Target, thioredoxin from Galdieria: MAITLTTAEDFEKVVLSESLVVVEFFAEWCSPCQKMEKFLEDLMKDSKYTDKKILFYRINVDTLPGIAKMVGIGAIPTFVCYRDNRKLDESVGASKSSLKKMLKKHM

Starting nanobody (VHH): QVQLVESGGGLVQAGDSLRLSCAASGLTSRIDVMGWFRQAPGREREFVASITKSGSIKYGTDSVKGRFAISRDNAKNTMYLQMNSLKPEDTAVYYCAAGVLINDDPMKTYWGQGTQVTVSS

Modelled complex:
């Protein structure tokens, strides 16, 4: 299960990682976001991804709207990947194939 | 593309009830979910409740559960929030929101202007 970040400070800390960090921007009332939950749980257990030390986090755009605005999130879910405090890429929407492609590209 | 208009706010006494309405217009066929949020002075916006086209409901905190009831009239594209046993802590601007699916995939949120609810002790 991905860790939900609850403060702007926690977001700032995790994106500093040398590992690939993937942040899902979501909302609890968002139907496409809900469709991705099982898939993300399975990804985080899959050795193909866990062996690469990919770190998964979530930000609720309704509780942390300032971070969502700063990152420029216009639709949800949006997955953004970071390494060493740099945004590498993003995948907009509940596309499992798009997310996998982004992960393969940067892992 | 979707417009939302809230009504029903006002000044009431603790223990009173209010019913908020949110009328949606425009491309309403693309609305997947509607919800209520509130923001008190000096606080971050808080999720109150949501309801899908199919009637699936979520409530935010346990403190509103049991006192507030969300409902939706799909034919009128209108959502309601029945607020009972109001407390001074419920004082806030209440915002209607609609989640609109973009090509059946990502959701974009549209917001109303807000309606003030003030509960005096």
């Amino acid at each position: 299960m991905a860790i939900t970040l609850t403060t702007a400070e926690d977001f700032e800390k995790v994106v500093l990682s040398e590992s690939l960090v993937v942040v899902e921007f979501f909302a609890e009332w968002c139907s496409p976001c809900q469709k991705m939950e099982k898939f993300l749980e399975d990804l985080m257990k899959d050795s193909k991804y866990t062996d690469k030390k990919i770190l998964f986090y979530r930000i609720n755009v309704d509780t942390l709207p300032g971070i969502a605005k700063m990152v420029g999130i216009g639709a949800i879910p949006t997955f953004v990947c970071y390494r060493d405090n740099r945004k590498l890429d993003e995948s907009v929407g509940a596309s499992k194939s798009s997310l996998k492609k982004m992960l393969k590209k940067h892992m | 593309q979707v417009q939302l208009v809230e009504s029903g706010g006002g000044l009431v006494q603790a223990g009173d009830s209010l019913r908020l309405s949110c009328a949606a217009s425009g491309l309403t066929s693309r609305i997947d979910v509607m919800g209520w949020f509130r923001q008190a002075p000096g606080r971050e916006r808080e999720f109150v409740a949501s309801i899908t086209k199919s009637g699936s409901i979520k409530y935010g905190t346990d403190s509103v559960k049991g006192r507030f009831a969300i409902s939706r009239d799909n034919a009128k594209n209108t959502m309601y929030l029945q607020m009972n046993s109001l407390k001074p802590e419920d004082t806030a601007v209440y915002y209607c929101a609609a989640g609109v699916l973009i090509n059946d995939d990502p959701m974009k949120t549209y917001w109303g202007q807000g309606t003030q609810v003030t509960v005096s002790s």

The site centres on target Trp29, Cys30 and Pro32 and the neighbouring Gly74 to Pro77 loop. Around it lie target Val92 to Ala94 and the charged Glu28, Lys35, Asp62 and Lys69. Numbering is sequential along each chain, and residues belong to the nanobody unless marked as the target's.

All structures and effects below come from a computed model, plausible but untested by experiment. Each design is made from, and compared with, the best so far, called the template.

## Design 1

Asp32 to Tyr in CDR1 joins Pro106 to Leu and Met107 to Tyr in CDR3. Asp32 hydrogen-bonds to target Ser31, and Pro106 rests on target Ala75, Val92 and Gly93. Met107 lies against target Trp29, Cys30, Pro32 and Ile76, with a backbone hydrogen bond to the last.

The combination is expected to enhance affinity and becomes the template. Leu106 and Tyr107 keep their predecessors' contacts, Tyr32 bonds to the backbone of target Trp29, and Asp104 and Asp105 now engage target Lys35. An aromatic ring may suit the largely nonpolar patch at 107, though no substitution can be credited alone.

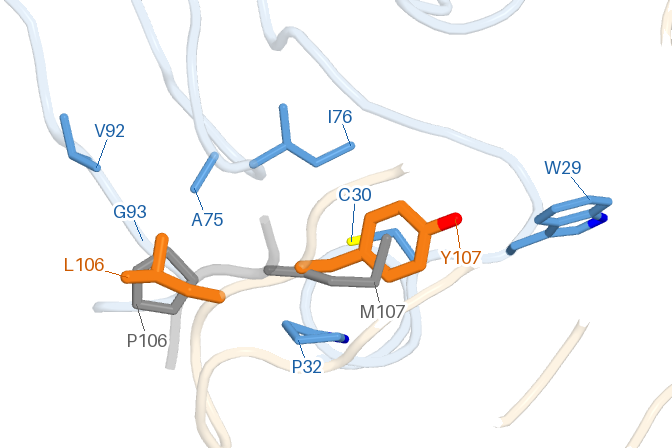
Met107 to Tyr and Pro106 to Leu near target Trp29, Pro32, Ala75 and Ile76, with old side chains gray, new ones orange and target residues blue. Throughout, dashed lines are the polar contacts of just the one model drawn; a bond that most other predictions lack is treated as absent in the text.

## Design 2

The substitutions are Asn103 to Leu, Leu106 to Arg and Tyr107 to Trp. Asn103 grazes target Pro32, Leu106 covers target Ala75, Val92 and Gly93, and Tyr107 fills the patch beside target Trp29.

This design is predicted to bind worse. Trp107 keeps the tyrosine's contacts, but Arg106 loses target Gly93, and the hydrogen bonds from Tyr32 and Asp104 disappear. Charge on a nonpolar surface, or a bulkier ring, may unsettle the fit.

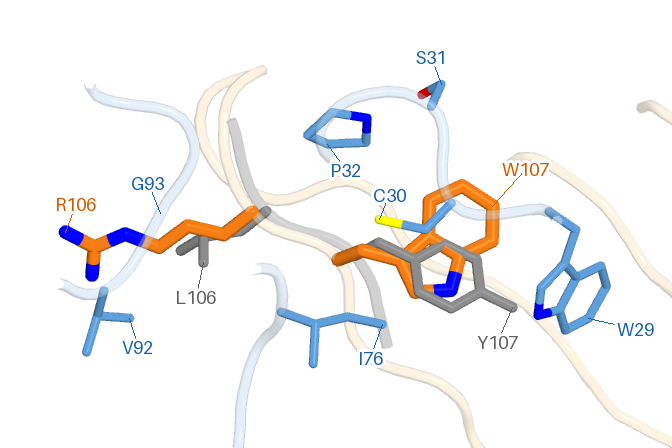
Tyr107 to Trp and Leu106 to Arg, with target Trp29, Pro32, Ile76 and Val92.

## Design 3

Gly99 to Tyr accompanies Asp105 to Gly and Tyr107 to Glu. Gly99 only brushes target Trp29, Asp105 forms a salt bridge with target Lys35, and Tyr107 sits between target Trp29 and Ile76.

The predicted effect is strongly negative. No reliable binding mode emerges, perhaps because the salt bridge is removed while a carboxylate is placed on the nonpolar patch.

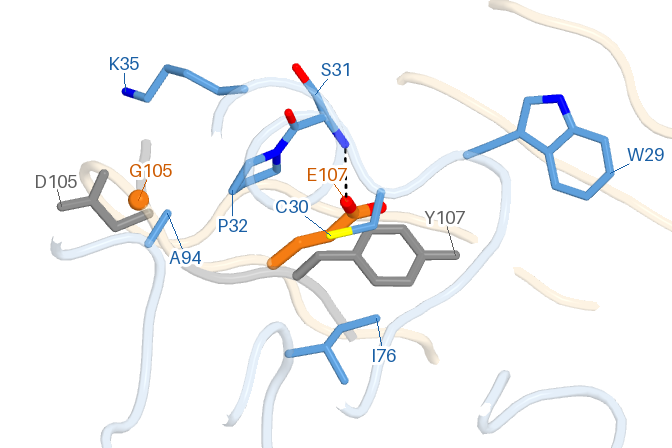
Tyr107 to Glu and Asp105 to Gly, with target Trp29, Pro32, Lys35 and Ile76.

## Design 4

Tyr32 to Leu and Val33 to Ile change residues touching target Trp29, while Asp105 to Asn changes the partner of target Lys35.

Predicted affinity is about the same, and the template stays. Leu32 makes no lasting contact, Ile33 keeps the packing, and Asn105 hydrogen-bonds to the lysine. A similarly shaped neutral group appears able to stand in for the aspartate.

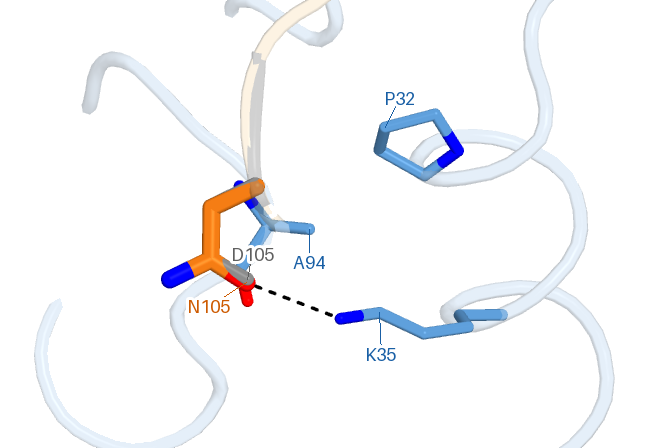
Asp105 to Asn, with target Pro32, Lys35 and Ala94.

## Design 5

This design has Gly35 to Arg, Gly99 to Thr and Leu101 to Ile. Both glycines scarcely reach target Trp29, and Leu101 leans on target Pro32.

It is predicted to bind better and becomes the template. The nanobody shifts: Arg35, Thr99 and Tyr32 pack against target Trp29 as Phe37 and Phe47 leave it, and Arg35 forms a salt bridge with target Asp62. Ile101 loses contact, and Arg45 approaches the like-charged target Lys69. Filling the space around the tryptophan and adding a charge pair probably outweigh these costs.

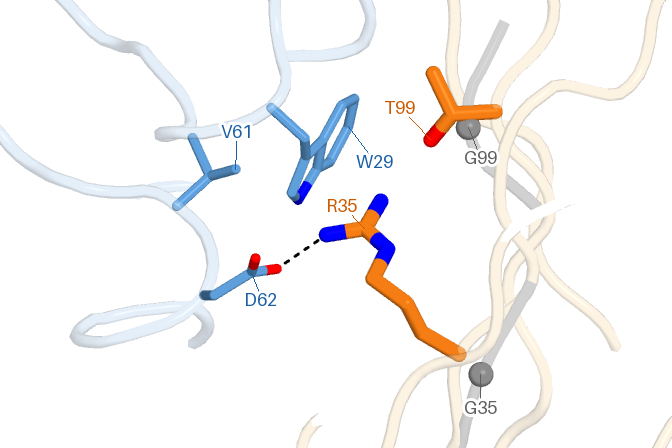
Gly35 to Arg and Gly99 to Thr near target Trp29, Val61 and Asp62, with the old binder laid onto the new pose.

## Design 6

Asp104 to Pro, Leu106 to Tyr and Thr109 to Ser all fall in CDR3. Asp104 makes a backbone hydrogen bond to target Lys35, Leu106 touches target Ala75, and Thr109 pairs backbone to backbone with target Gly74.

These substitutions are expected to reduce affinity sharply. Ser109 keeps its bond and Tyr106 also reaches target Gly93, but Pro104 loses the bond to the lysine. Proline may restrict the loop's shape.

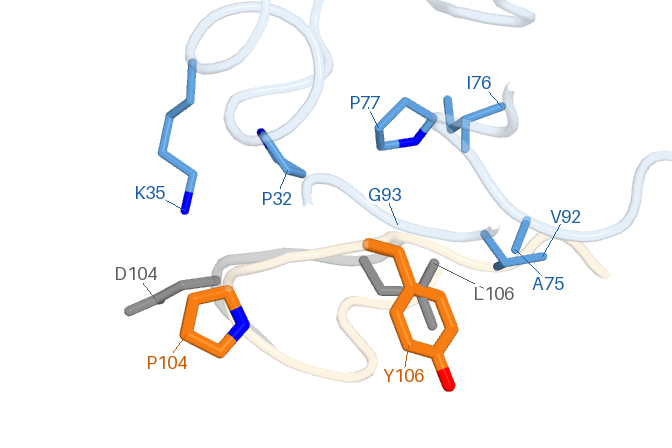
Leu106 to Tyr and Asp104 to Pro, with target Pro32, Lys35, Ala75 and Gly93.

## Design 7

Lys58 to Ala in CDR2 comes with Lys108 to Gly and Thr109 to Met. Lys58 forms a salt bridge with target Glu28, Lys108 skims target Gly74 and Ala75, and Thr109 bonds to that glycine.

Much worse binding is predicted. Met109 adds packing on target Val61 and Ile76, but Ala58 is out of contact. The lost salt bridge is a plausible cause, and Gly108 may also loosen the loop.

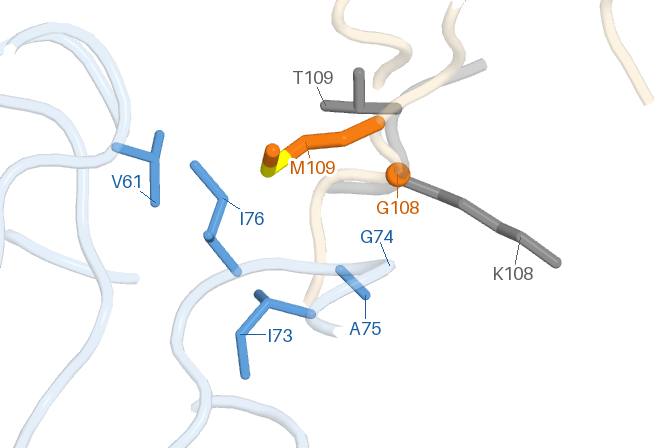
Thr109 to Met and Lys108 to Gly, with target Val61, Gly74, Ala75 and Ile76.

## Design 8

Val33 to Phe, Thr99 to Ile and Tyr107 to Asn each replace a residue lying against target Trp29.

The predicted effect is large and negative. All still touch the tryptophan, but Asn107 loses target Cys30, Tyr32 and Arg35 come off the tryptophan, and Lys58 loses its salt bridge. The larger residues at 33 and 99 may crowd their neighbours while asparagine underfills its patch.

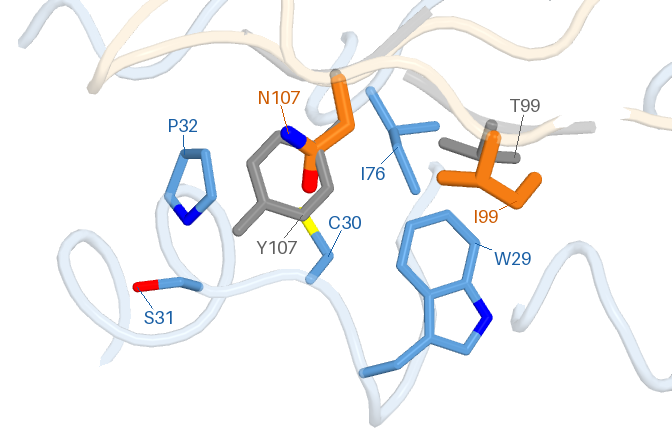
Tyr107 to Asn and Thr99 to Ile, with target Trp29, Cys30, Pro32 and Ile76.

## Design 9

Asp104 to Glu and Asp105 to Leu change the partners of target Lys35, and Tyr107 to Glu changes the ring covering target Trp29, Cys30 and Pro32.

The design is predicted to bind far worse, with no dependable placement on the target. As in design 3, a lost salt bridge and a charge at 107 are likely, but inseparable, causes.

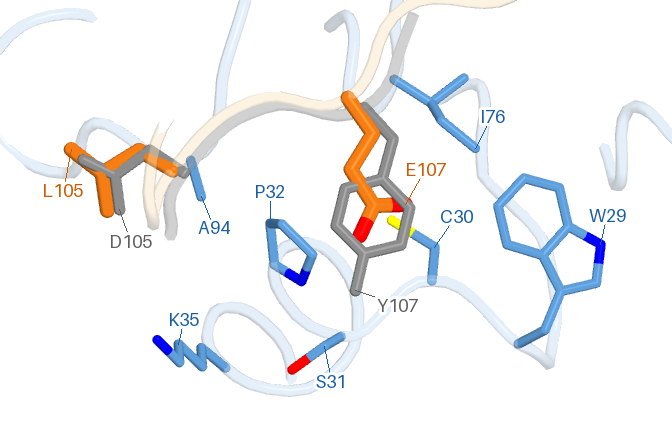
Tyr107 to Glu and Asp105 to Leu, with target Trp29, Pro32, Lys35 and Ile76.

## Design 10

Tyr32 to Asn, Arg35 to Pro and Tyr107 to His all replace neighbours of target Trp29. Arg35 also pairs with target Asp62.

A steep fall in affinity is expected, and the complex is too uncertain to assign contacts. Proline cannot form the salt bridge and may distort its strand.

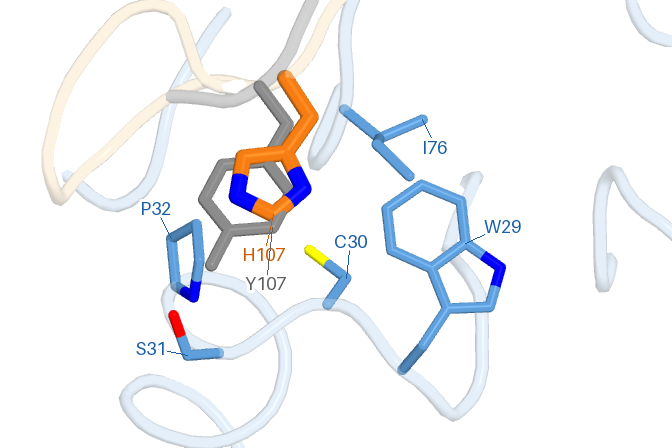
Tyr107 to His, with target Trp29, Cys30, Pro32 and Ile76.

## Design 11

Here the substitutions are Tyr32 to Met, Tyr107 to Ala and Lys108 to Leu. Both tyrosines contact target Trp29, while Lys108 lightly touches target Gly74 and Ala75.

The predicted effect is heavily negative, with no settled binding mode. Alanine probably leaves much of the patch under Tyr107 bare.

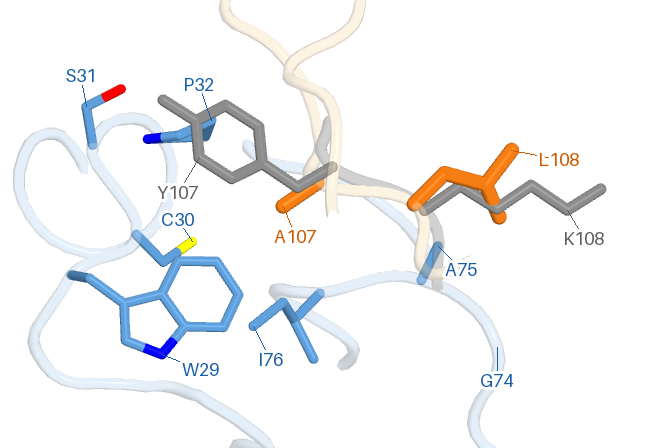
Tyr107 to Ala and Lys108 to Leu, with target Trp29, Pro32, Gly74 and Ala75.

## Design 12

Asp105 to Met, Tyr107 to Phe and Thr109 to His alter residues that engage target Lys35, Trp29 and Gly74, respectively.

Binding is predicted to be much worse, and no trustworthy arrangement is found. Phenylalanine keeps the ring, so the cause may be the missing hydroxyl, the loss of a polar group at 105, or the bulk at 109.

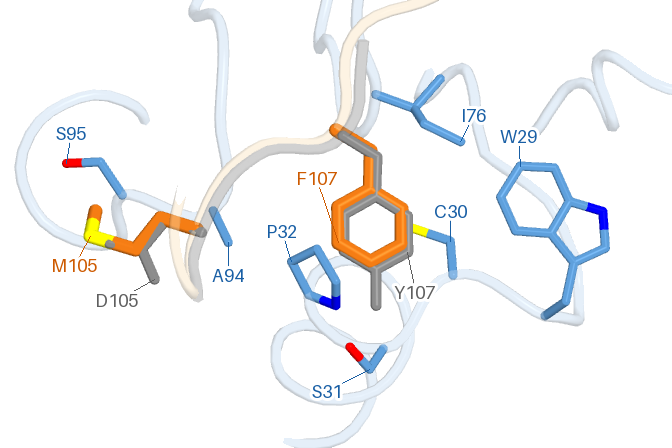
Tyr107 to Phe and Asp105 to Met, with target Trp29, Pro32, Ile76 and Ala94.

## Design 13

Arg35 to Met and Asp105 to His replace the salt-bridge partners of target Asp62 and Lys35. Lys108 to Asn changes a marginal contact with target Gly74 and Ala75.

This set is expected to reduce affinity greatly. The nanobody's position becomes uncertain, plausibly because both charge pairs go together.

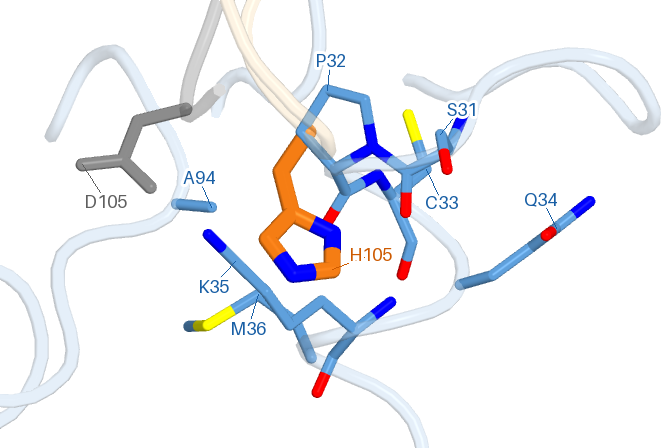
Asp105 to His near target Pro32, Lys35 and Ala94, with the variant laid onto the earlier design's pose.

## Design 14

Thr99 to Ile is combined with Leu106 to Pro and Lys108 to Arg. Thr99 sits against target Trp29, and the other two lie by target Ala75.

The design is predicted to bind far worse, without a reliable placement. Proline was accommodated at 106 in the starting nanobody but may not suit the shifted interface. Ile99, shared with design 8, is another suspect.

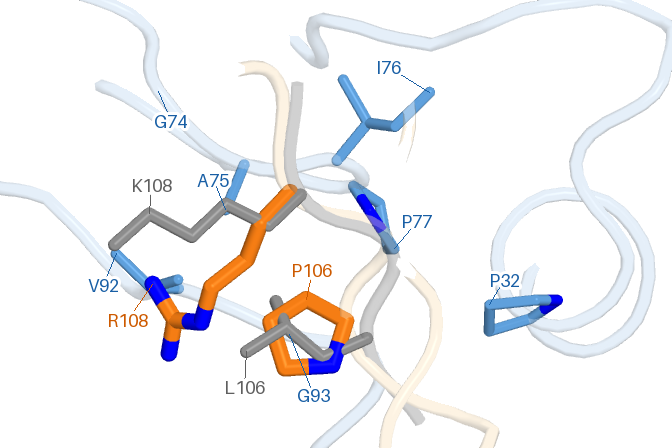
Leu106 to Pro and Lys108 to Arg, with target Gly74, Ala75, Ile76 and Val92.

## Design 15

The substitutions Tyr32 to Trp, Asp104 to Glu and Thr109 to Gly affect packing on target Trp29 and the backbone bonds to target Lys35 and Gly74, respectively.

The predicted effect is roughly neutral, so the template stays. Trp32 hydrogen-bonds to the backbone of target Trp29, Glu104 only grazes target Pro32 and Lys35, and Gly109 retains its bond, which needs no side chain. Losing the bond at 104 seems tolerable here, so it is unlikely to explain design 6 alone.

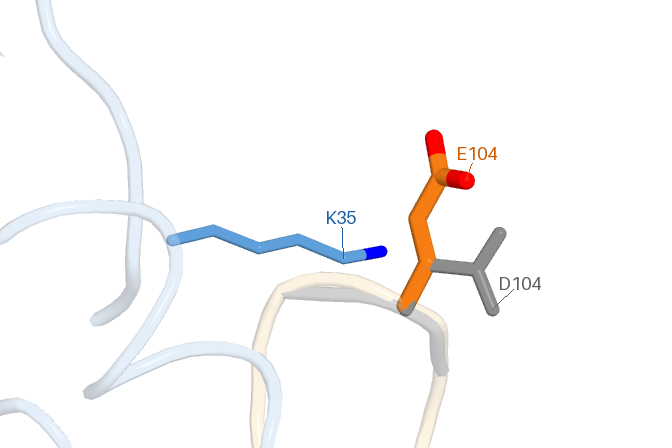
Asp104 to Glu, with target Lys35.

## Design 16

Lys58 to Arg, Asp105 to Tyr and Leu106 to Trp replace the partners of target Glu28, Lys35 and Ala75, respectively.

A large loss of affinity is predicted. Arg58 keeps the charge but not the salt bridge, Tyr105 retains only a backbone bond to target Ala94, and Asp104 lets go of target Lys35. Trp106 adds contact with target Gly93, apparently too little to offset the polar losses.

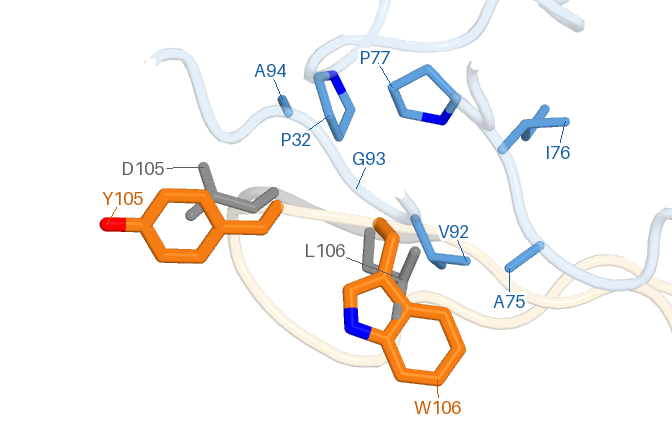
Asp105 to Tyr and Leu106 to Trp, with target Pro32, Ala75, Gly93 and Ala94.

## Design 17

Arg35 to Gly and Lys58 to Leu change the partners of target Asp62 and Glu28. Asp104 to Glu changes a residue bonded to target Lys35.

Far worse binding is expected. Gly35 and Leu58 make no lasting contact, while Glu104 keeps the backbone bond. Since Glu104 was tolerated in design 15, the lost salt bridges and packing on target Trp29 are the likelier cause.

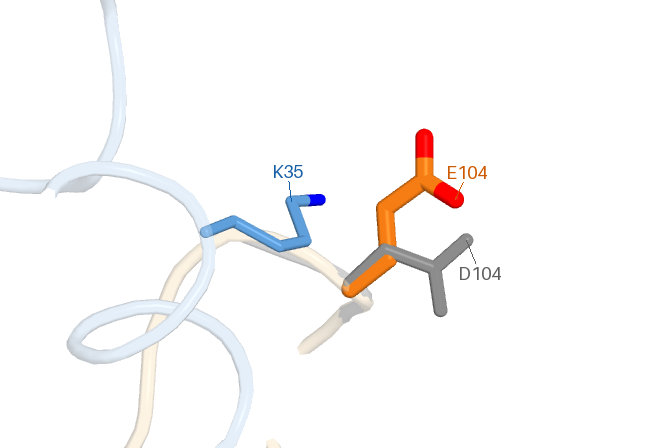
Asp104 to Glu, with target Lys35.

## What the target favors

Design 5 is the best overall and is predicted, with a confidently modelled interface, to bind far better than the start. It carries Tyr32, Arg35, Thr99, Ile101, Leu106 and Tyr107.

Final nanobody: QVQLVESGGGLVQAGDSLRLSCAASGLTSRIYVMRWFRQAPGREREFVASITKSGSIKYGTDSVKGRFAISRDNAKNTMYLQMNSLKPEDTAVYYCAATVIINDDLYKTYWGQGTQVTVSS

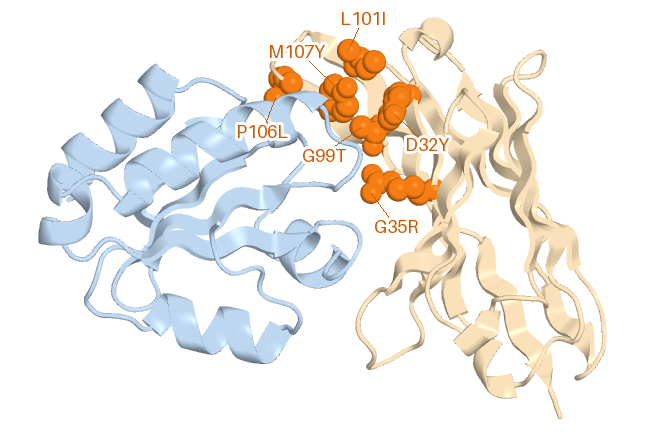
The final complex, with the target pale blue, the binder pale orange and side chains that differ from the start as orange spheres.

The predictions favor surrounding target Trp29, using a small nonpolar residue at 33, arginine at 35, threonine at 99 and tyrosine at 107, which also covers target Cys30 and Pro32. Leucine at 106 suits target Ala75, and CDR3 backbone bonds anchor target Gly74, Ile76 and Ala94.

Around this core they favor complementary charges: Arg35 for target Asp62, Lys58 for target Glu28, and Asp105 for target Lys35, where asparagine also served on an earlier template. Positions 32, 104 and 109 allow some variation.

The predictions disfavor breaking these pairings, placing small or charged residues at 107, enlarging 99 or 106, and introducing proline at 35 or 104. Because substitutions always came in groups, each of these preferences remains an inference.